Fitting a nanobody to the Trp32 face of thioredoxin

The target is thioredoxin, a small bacterial protein that reduces disulfide bonds in other proteins, and the binder is a nanobody. The site poses a mixed chemical problem. Much of it is greasy and shallow, so a binder must cover it with well-shaped nonpolar side chains, yet an acidic residue sits at one edge and the loops expose polar groups and backbone that need partners. The structures and binding effects described here all come from computation; none has been measured.

Target, thioredoxin: MTDTQQIITLNQDNFDSTISQGVTLVDFYADWCGPCRMLTPVLEEIVKVMAGKLRVGKVDIDANQKIAGTFSVTSVPTMILFKDGKEVNRLVGLRDLDGLKQFVSTVI
Binder, starting nanobody: QVQLVESGGGLVQPGGSLRLSCAASGITISDSVMGWYRQAPGKQRELVARSSSDDITYYADSVKGRFTISRDNDKSTVYLQMNSLKPEDTAVYYCNIWENYLGYGFLRFSWGQGTQVTVSS

This is the structural model for those sequences.
Amino acid sequence: MTDTQQIITLNQDNFDSTISQGVTLVDFYADWCGPCRMLTPVLEEIVKVMAGKLRVGKVDIDANQKIAGTFSVTSVPTMILFKDGKEVNRLVGLRDLDGLKQFVSTVI
Amino acid sequence: QVQLVESGGGLVQPGGSLRLSCAASGITISDSVMGWYRQAPGKQRELVARSSSDDITYYADSVKGRFTISRDNDKSTVYLQMNSLKPEDTAVYYCNIWENYLGYGFLRFSWGQGTQVTVSS
């Protein structure tokens, strides 16, 4: 669970515990969102490249309306960077690997 | 600036029908995803129906066979035809739209103010 090299599916049951320690990148998405699907392989790559430094999770905003509302997510994809349970930055829209590396480097 | 105006809510008896309308301004809806959500007292807002730009539709299990989403792109309006209404359908119904910003790699969504539907038992 915690040192997985895969994107973690997040919901009400595991969201808080997943973001509580260390640095976690959370992708807010919807199943029918084209740019969200294009982002998935980039997230899979950054999970591998940043193994041990970064945890990556994803939240389906239709299934998790309360979580999306708590963070005022109104666009997909939205990526929120958490450090020790607190939001420290966010990014809206599809990015390539270099762009995402630059984004997470602000914290790790 | 996108604005969404819902109408058509009201009080109906069980078994009755209502047709909700959502007029959108500030956007071309032909390539947008539009949907209806509802929020009953004490519950989370839930997806009821969704229509994509290519007429692919989704319905929550609780409304399948009773509700029909449709759109009129020329009028920038999405509709929800609600038949065989039940007391558990009582809620505020919200329209939403997902704007395509594909050149920037995202979709943005906007909500209407909501329209009350009350099905008296």

Residues are numbered sequentially along each chain. On the target, Trp32, Cys33, Pro35, Ile61, Val76 and Val92 supply most of the nonpolar surface, Asp62 the negative charge, and Thr74 and Ser75 the polar edge. On the binder, Val33 (CDR1) and Arg50 (CDR2) lie against Trp32, and Arg50 also forms a salt bridge with Asp62. The long CDR3 does the rest: Trp98, Phe106, Leu107 and Phe109 cover nonpolar surface, while the backbones of Gly105, Leu107 and Phe109 hydrogen-bond to the backbones of Leu94, Val76 and Thr74. This starting nanobody is the first current lead.

The first design puts glutamate in place of Arg50, the CDR2 residue that rests on Trp32 and pairs with Asp62. For the binder in complex with thioredoxin, this variant is predicted to be a strongly affinity-reducing change, and the lead stays as it is. The model finds no reliable placement, so there are no new contacts to read. A likely reason is charge: glutamate would set a negative group near the target's own Asp62.

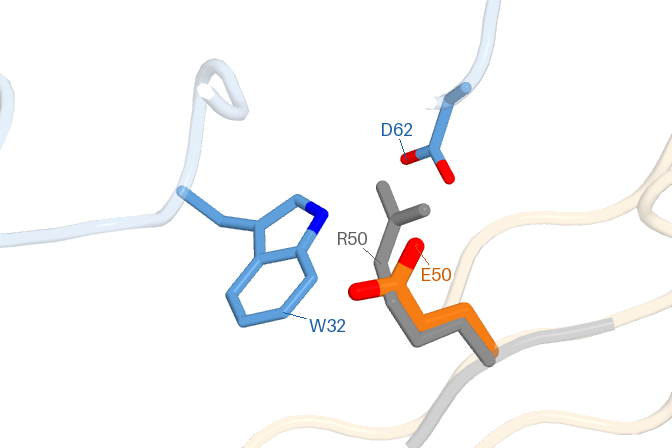
Glutamate (orange) in place of Arg50 (gray), laid onto the earlier design's pose, with the target's Trp32 and Asp62 in blue. These views use one predicted model apiece and draw its polar contacts as dashes; the description keeps to bonds found in a majority of the models.

The next design puts lysine in place of Gly105 in CDR3. The glycine has no side chain to offer, but its backbone bonds to that of the target's Leu94. The modelled interaction between thioredoxin and the lysine variant suffers badly, and the change is dropped. Again no dependable pose emerges. Lysine's long, charged chain probably sits poorly beside nonpolar Pro35 and Leu94.

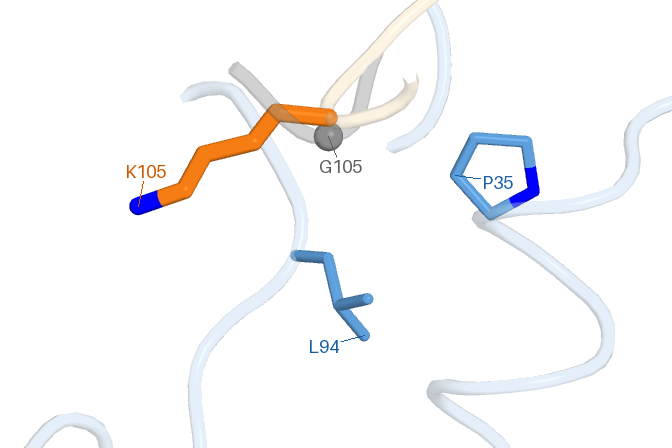
Lysine in place of Gly105, with the target's Pro35 and Leu94.

The same position is then tried with the opposite charge: aspartate in place of Gly105, with the same backbone bond to Leu94 at stake. Now, when it comes to this aspartate, predicted binding to the target gets much worse, and the lead keeps its glycine. The pose is once more too uncertain to yield contacts. Since both charges fare badly here, the trouble may be charge itself in nonpolar surroundings, rather than its sign.

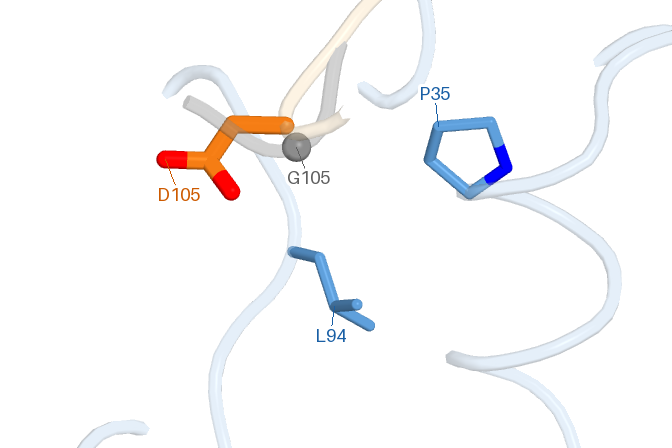
Aspartate in place of Gly105, with the target's Pro35 and Leu94.

Two changes come together in the following design: phenylalanine in place of Gly105, and glutamate in place of Phe109. The old Phe109 lies on Ile61, Val73 and Thr74 and bonds through its backbone to Thr74. Binding-wise, the double variant is predicted to be improved, and it becomes the current lead. Phe105 keeps the backbone bond to Leu94 and now also covers that residue's side of the site. Glu109 keeps its backbone bond but touches only Thr74. Trp98 reaches Thr74 and Ser75, and Leu107 reaches Pro35. The added aromatic surface plausibly helps, though the pair cannot be separated.

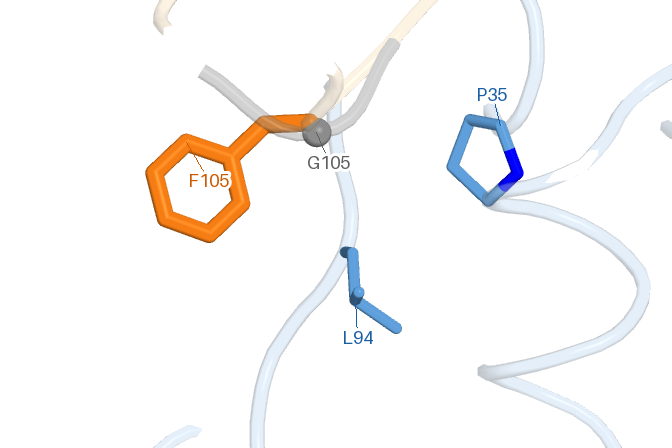
Phenylalanine in place of Gly105, with the target's Pro35 and Leu94.

Next come leucine in place of Arg50 and leucine in place of Arg108. Arg50 still holds Trp32 and Asp62; Arg108, in CDR3, only grazes Thr74 and Ser75. The double leucine variant vs. the current lead: much weaker, by prediction, so neither change is kept. No trustworthy pose is available. Leucine cannot form a salt bridge with Asp62, which may account for part of the loss, but the two changes are not isolated.

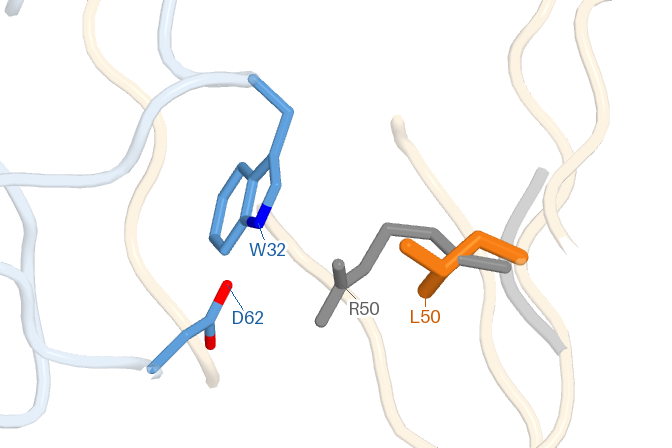
Leucine in place of Arg50, laid onto the earlier design's pose, with the target's Trp32 and Asp62.

Now aspartate takes the place of both Leu107 and Arg108. Leu107 lies on Trp32 and Pro35 and bonds through its backbone to Val76, while Arg108 makes only light contact. For the binder in complex with thioredoxin, this is computed to be a strongly affinity-reducing pair of changes, and the lead stands. The model cannot place the variant with confidence. A charged side chain at 107 probably suits the nonpolar surface of Trp32 and Pro35 poorly.

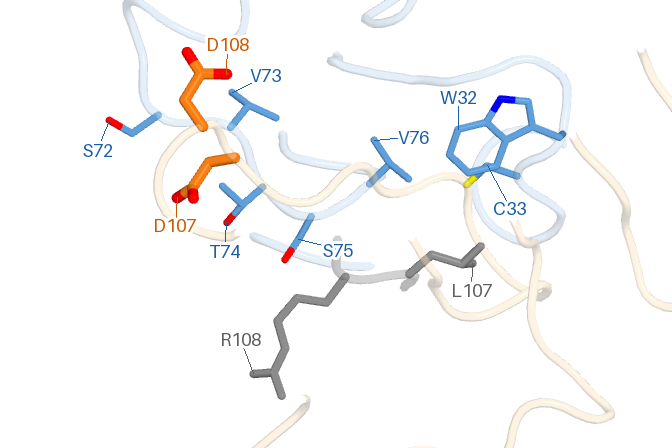
Aspartate in place of Leu107 and of Arg108, laid onto the earlier design's pose, with the target's Trp32, Cys33 and residues 72 to 76.

The next design makes a single change in CDR1: proline in place of Val33, which lies against Trp32. The predicted interaction between the target and the proline variant benefits, and Pro33 joins the lead. Proline keeps the Trp32 contact, so the visible gains are elsewhere: the backbone of Leu47 bonds to Gln65, Phe105 reaches Pro35, and Arg108 hydrogen-bonds to Ser75. These may explain the improvement, but how proline brings them about is not clear.

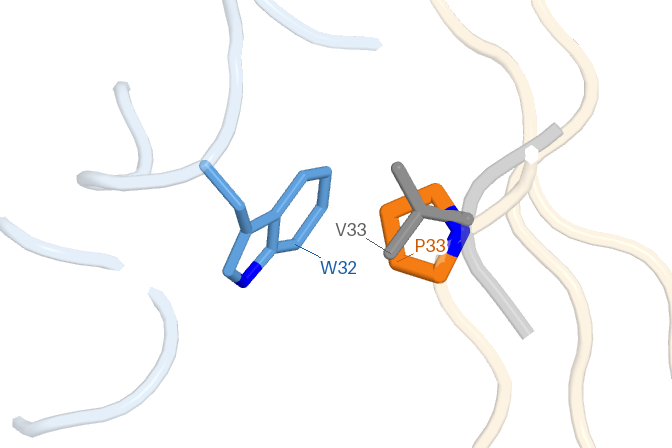
Proline in place of Val33, with the target's Trp32.

Arg108 is then changed alone, to leucine, putting its new hydrogen bond to Ser75 at stake. Now, when it comes to leucine in place of Arg108, predicted binding gets worse, plainly though not drastically, and arginine is retained. Leu108 lies on Thr74 and makes a backbone bond there, but Phe105 loses Pro35 and Leu94, and Glu109 loses its packing on Thr74. Leucine's side chain cannot hydrogen-bond to Ser75, a likely part of the cost.

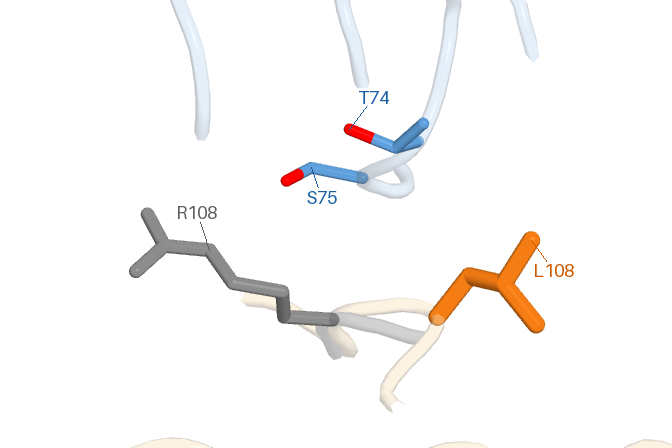
Leucine in place of Arg108, with the target's Thr74 and Ser75.

Another pair follows: valine in place of Pro33, restoring the original residue, and glutamate in place of Gly103, a CDR3 residue with no lasting contact with the target. Binding-wise, this variant is predicted to be improved, and both changes enter the lead. Val33 still covers Trp32, Glu103 also makes no lasting contact, and the Leu47 bond to Gln65 disappears. The contacts therefore do not explain the gain, and it cannot be assigned to either change.

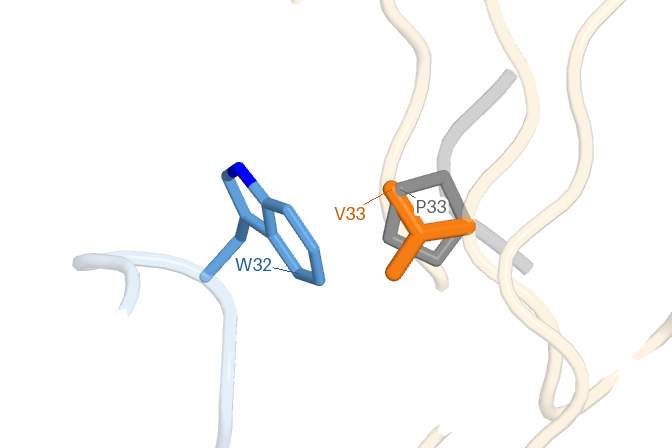
Valine in place of Pro33, with the target's Trp32.

From this lead, glutamine replaces Val33 and tyrosine replaces Leu107. The old residues both lie on Trp32; Leu107 also covers Pro35 and bonds to the backbone of Val76. The double variant vs. the current lead: much weaker, as modelled, so both changes are discarded. Yet Gln33 stays on Trp32, and Tyr107 touches Trp32, Cys33 and Val76 and keeps its backbone bond. Only Pro35 is lost, which hardly accounts for so large a drop.

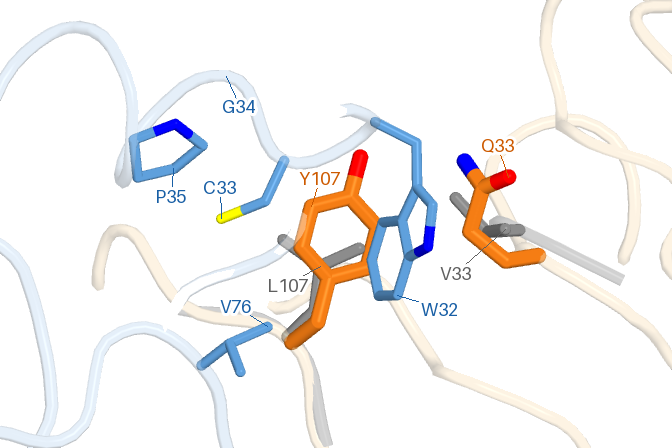
Tyrosine in place of Leu107 and glutamine in place of Val33, with the target's Trp32, Cys33, Gly34, Pro35 and Val76.

The next design has valine in place of Phe105, which covers Pro35 and Leu94, and glutamate in place of Arg108, which bonds to Ser75. For the complex, this pair is expected to be strongly affinity-reducing, and the lead is unchanged. The whole pose shifts. Val105 moves to Val76 and Gly93, and Glu108 settles on Thr74, while Phe106 loses Val92 and Leu107 loses Trp32 and Pro35. Valine is smaller than phenylalanine and may not fill the same space.

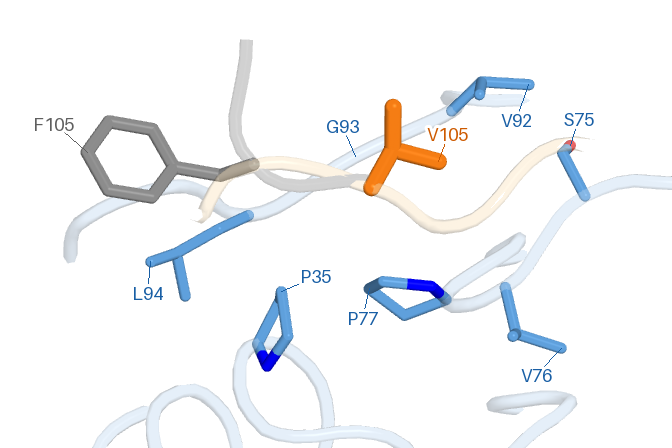
Valine in place of Phe105, with the target's Pro35, Val92, Gly93, Leu94 and residues 75 to 77.

Glycine in place of Ser52 and tyrosine in place of Arg108 come next. Ser52, in CDR2, only brushes Trp32; Arg108 holds Ser75. The predicted interaction suffers heavily, and neither change is carried forward. Gly52 touches Trp32 as lightly as before, but Tyr108 finds no lasting partner. The binder shifts, Phe105 loses Leu94, and Phe106 loses Val92. Tyrosine, though polar, evidently does not recover arginine's bond in this model.

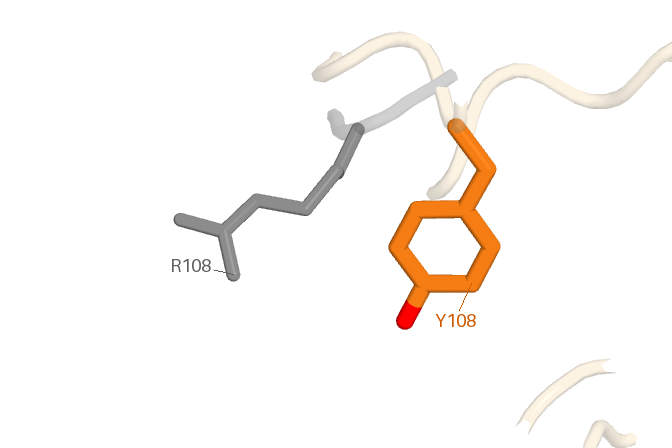
Tyrosine in place of Arg108, with the old binder laid onto the new pose.

Ser52 now becomes isoleucine, again alongside leucine in place of Arg108, with the same light Trp32 contact and Ser75 bond at stake. Now, when it comes to this pair, predicted binding gets much worse, and the lead holds. Ile52 does gain Trp32, and Leu108 again settles on Thr74, but the pose moves and Phe105 gives up Pro35 and Leu94 for Val92. Losing the Ser75 bond fits the earlier single leucine result; the part played by Ile52 stays unknown.

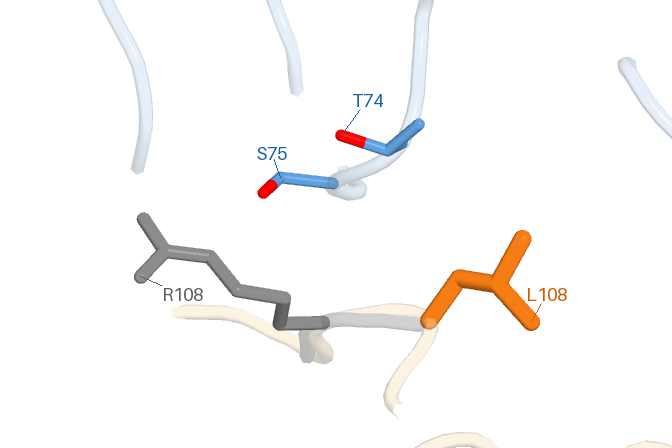
Leucine in place of Arg108, with the target's Thr74 and Ser75.

A single change follows: histidine in place of Trp98, the CDR3 residue that spans Trp32, Ile61, Thr74, Ser75 and Val76. Binding-wise, the histidine variant is predicted to be severely impaired, and tryptophan stays. No firm pose results. Histidine is smaller and more polar, so it probably cannot cover the same broad patch.

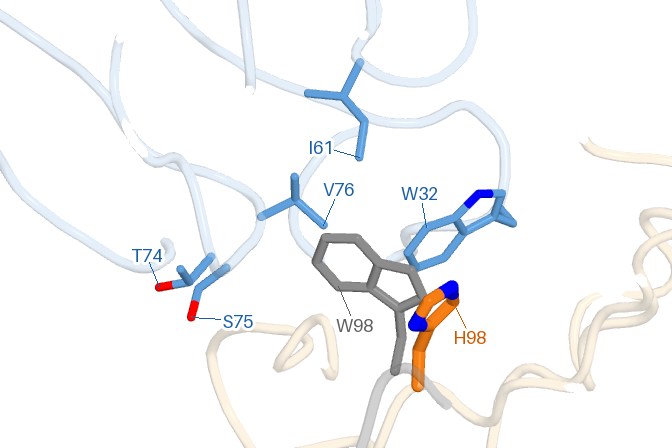
Histidine in place of Trp98, with the target's Trp32, Ile61, Thr74, Ser75 and Val76.

Tyrosine then replaces Phe105, and asparagine replaces Leu107, two residues that share Pro35 and bond through their backbones to Leu94 and Val76. This pair vs. the current lead: much weaker, according to the model, and it is set aside. Tyr105 shifts to Val92, Asn107 hydrogen-bonds to Ser75, and Glu109 loses its backbone bond to Thr74. Polar asparagine is a likely poor substitute for leucine on nonpolar surface, though tyrosine's share is unresolved.

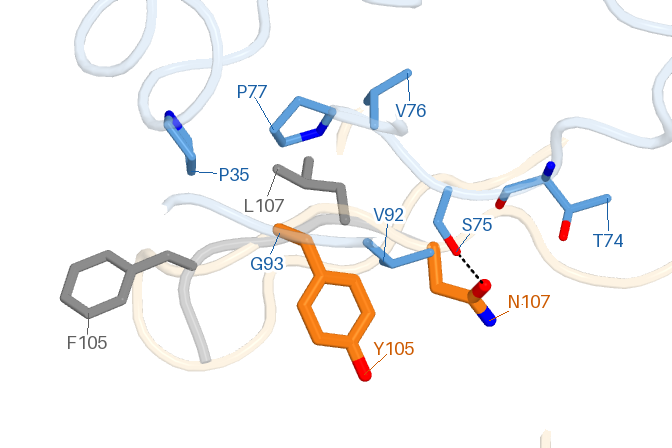
Tyrosine in place of Phe105 and asparagine in place of Leu107, with the target's Pro35, Val92, Gly93 and residues 74 to 77.

The next pair is leucine in place of Val33, on Trp32, and tyrosine in place of Phe106, on Val92. For the binder in complex with thioredoxin, it is predicted to be a strongly affinity-reducing combination, and the lead is kept. With no dependable pose, the contacts cannot explain why, or which change matters more. Both are modest in chemical terms, so the fit here may be tight.

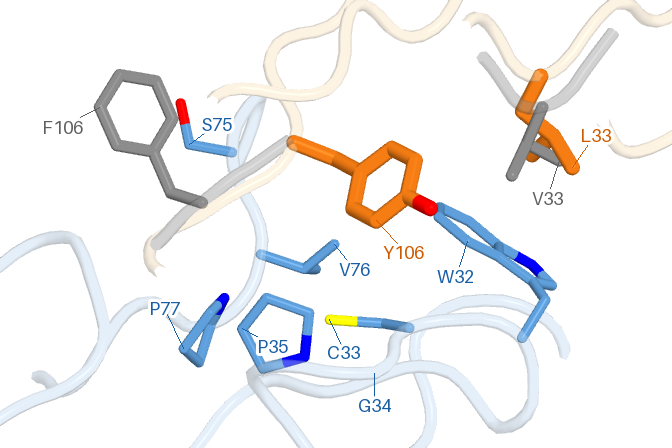
Tyrosine in place of Phe106 and leucine in place of Val33, with the target's Trp32, Cys33, Gly34, Pro35 and residues 75 to 77.

Threonine in place of Val33 is then joined with isoleucine in place of Phe105, the residue on Pro35 and Leu94. The modelled interaction suffers greatly, and neither change is adopted. Thr33 remains on Trp32. Ile105 covers Trp32, Cys33 and Pro35, but its backbone bond moves from Leu94 to Val76, and Leu107 loses Trp32. Isoleucine is nonpolar but not aromatic, and may not replace phenylalanine's flat surface.

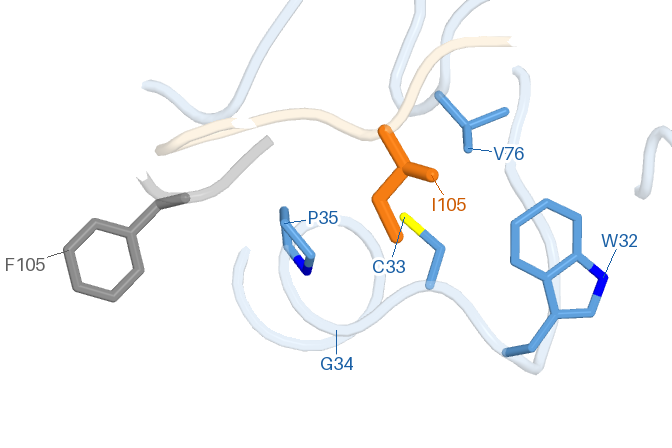
Isoleucine in place of Phe105, with the old binder laid onto the new pose and the target's Trp32, Cys33, Gly34, Pro35 and Val76.

Methionine in place of Leu107 and alanine in place of Arg108 follow, touching the Trp32 and Pro35 contacts and the Ser75 bond. Now, when it comes to this pair, predicted binding gets much worse, and the lead remains. Met107 only skims Thr74 and Ser75, while Ala108 is left with a backbone bond to Thr74. Alanine's short side chain cannot hydrogen-bond to Ser75; why methionine leaves Trp32 is less obvious.

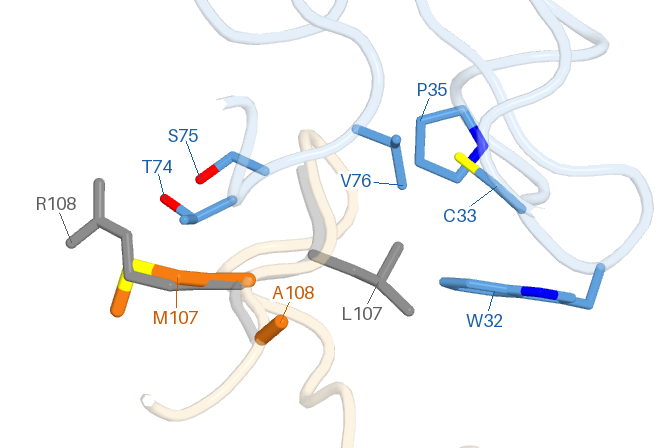
Methionine in place of Leu107 and alanine in place of Arg108, with the target's Trp32, Cys33, Pro35, Thr74, Ser75 and Val76.

The last design restores two original residues: glycine in place of Phe105 and phenylalanine in place of Glu109, which lies on Thr74. Binding-wise, it is predicted to be severely impaired, so the lead survives. Gly105 keeps only its backbone bond to Leu94. Phe109 regains Val73, but Trp98 loses Thr74 and Ser75, and Leu107 loses Pro35. Losing the aromatic side chain at 105 is a plausible cause, though the two positions again change together.

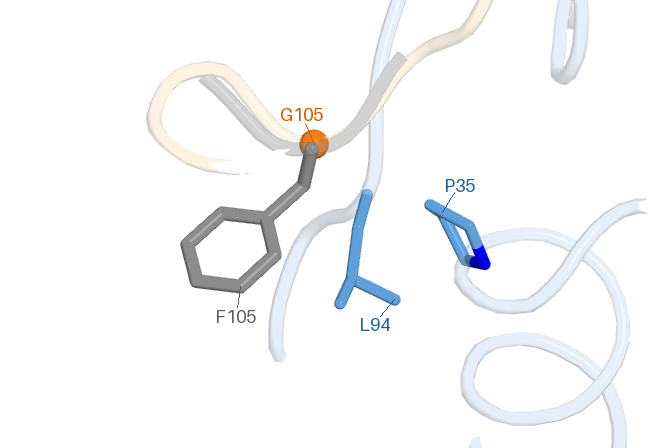
Glycine in place of Phe105, with the target's Pro35 and Leu94.

The best design overall is therefore the one carrying Glu103, Phe105 and Glu109, with Val33 as at the start. It is predicted to bind far better than the starting nanobody, though the model is only moderately confident of its interface.

Final binder: QVQLVESGGGLVQPGGSLRLSCAASGITISDSVMGWYRQAPGKQRELVARSSSDDITYYADSVKGRFTISRDNDKSTVYLQMNSLKPEDTAVYYCNIWENYLEYFFLRESWGQGTQVTVSS

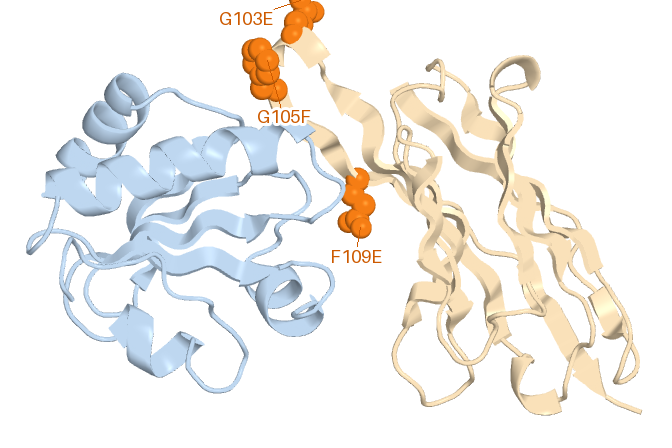
The whole final complex, with thioredoxin in pale blue, the nanobody in pale orange, and the side chains that differ from the start as orange spheres.

What does this face of thioredoxin want from a binder? The predictions favor a large aromatic at 98, where tryptophan spans Trp32 to Val76 and histidine alone fails. They favor a positive charge at 50, facing Asp62: glutamate alone fails, and leucine fails in company. At 105 they favor phenylalanine against Pro35 and Leu94. Lysine and aspartate each fail alone there, while valine, isoleucine, tyrosine and glycine fail only alongside other changes.

At 107 leucine is the safest choice, since aspartate, tyrosine, asparagine and methionine all lose, though never tested alone. At 108 arginine is favored for its bond to Ser75; leucine alone is worse, and every other replacement loses within a pair. At 33 a compact nonpolar residue on Trp32 looks best: valine is in the final design, and proline helped an earlier lead. Phe106 on Val92 is worth keeping, on thinner evidence. Glu109 and Glu103 belong to the best design, but their separate worth is unproven, and Glu103 has no contact to explain it. Above all, the predictions advise against placing charge on the nonpolar centre, or giving up the polar partners at its edge.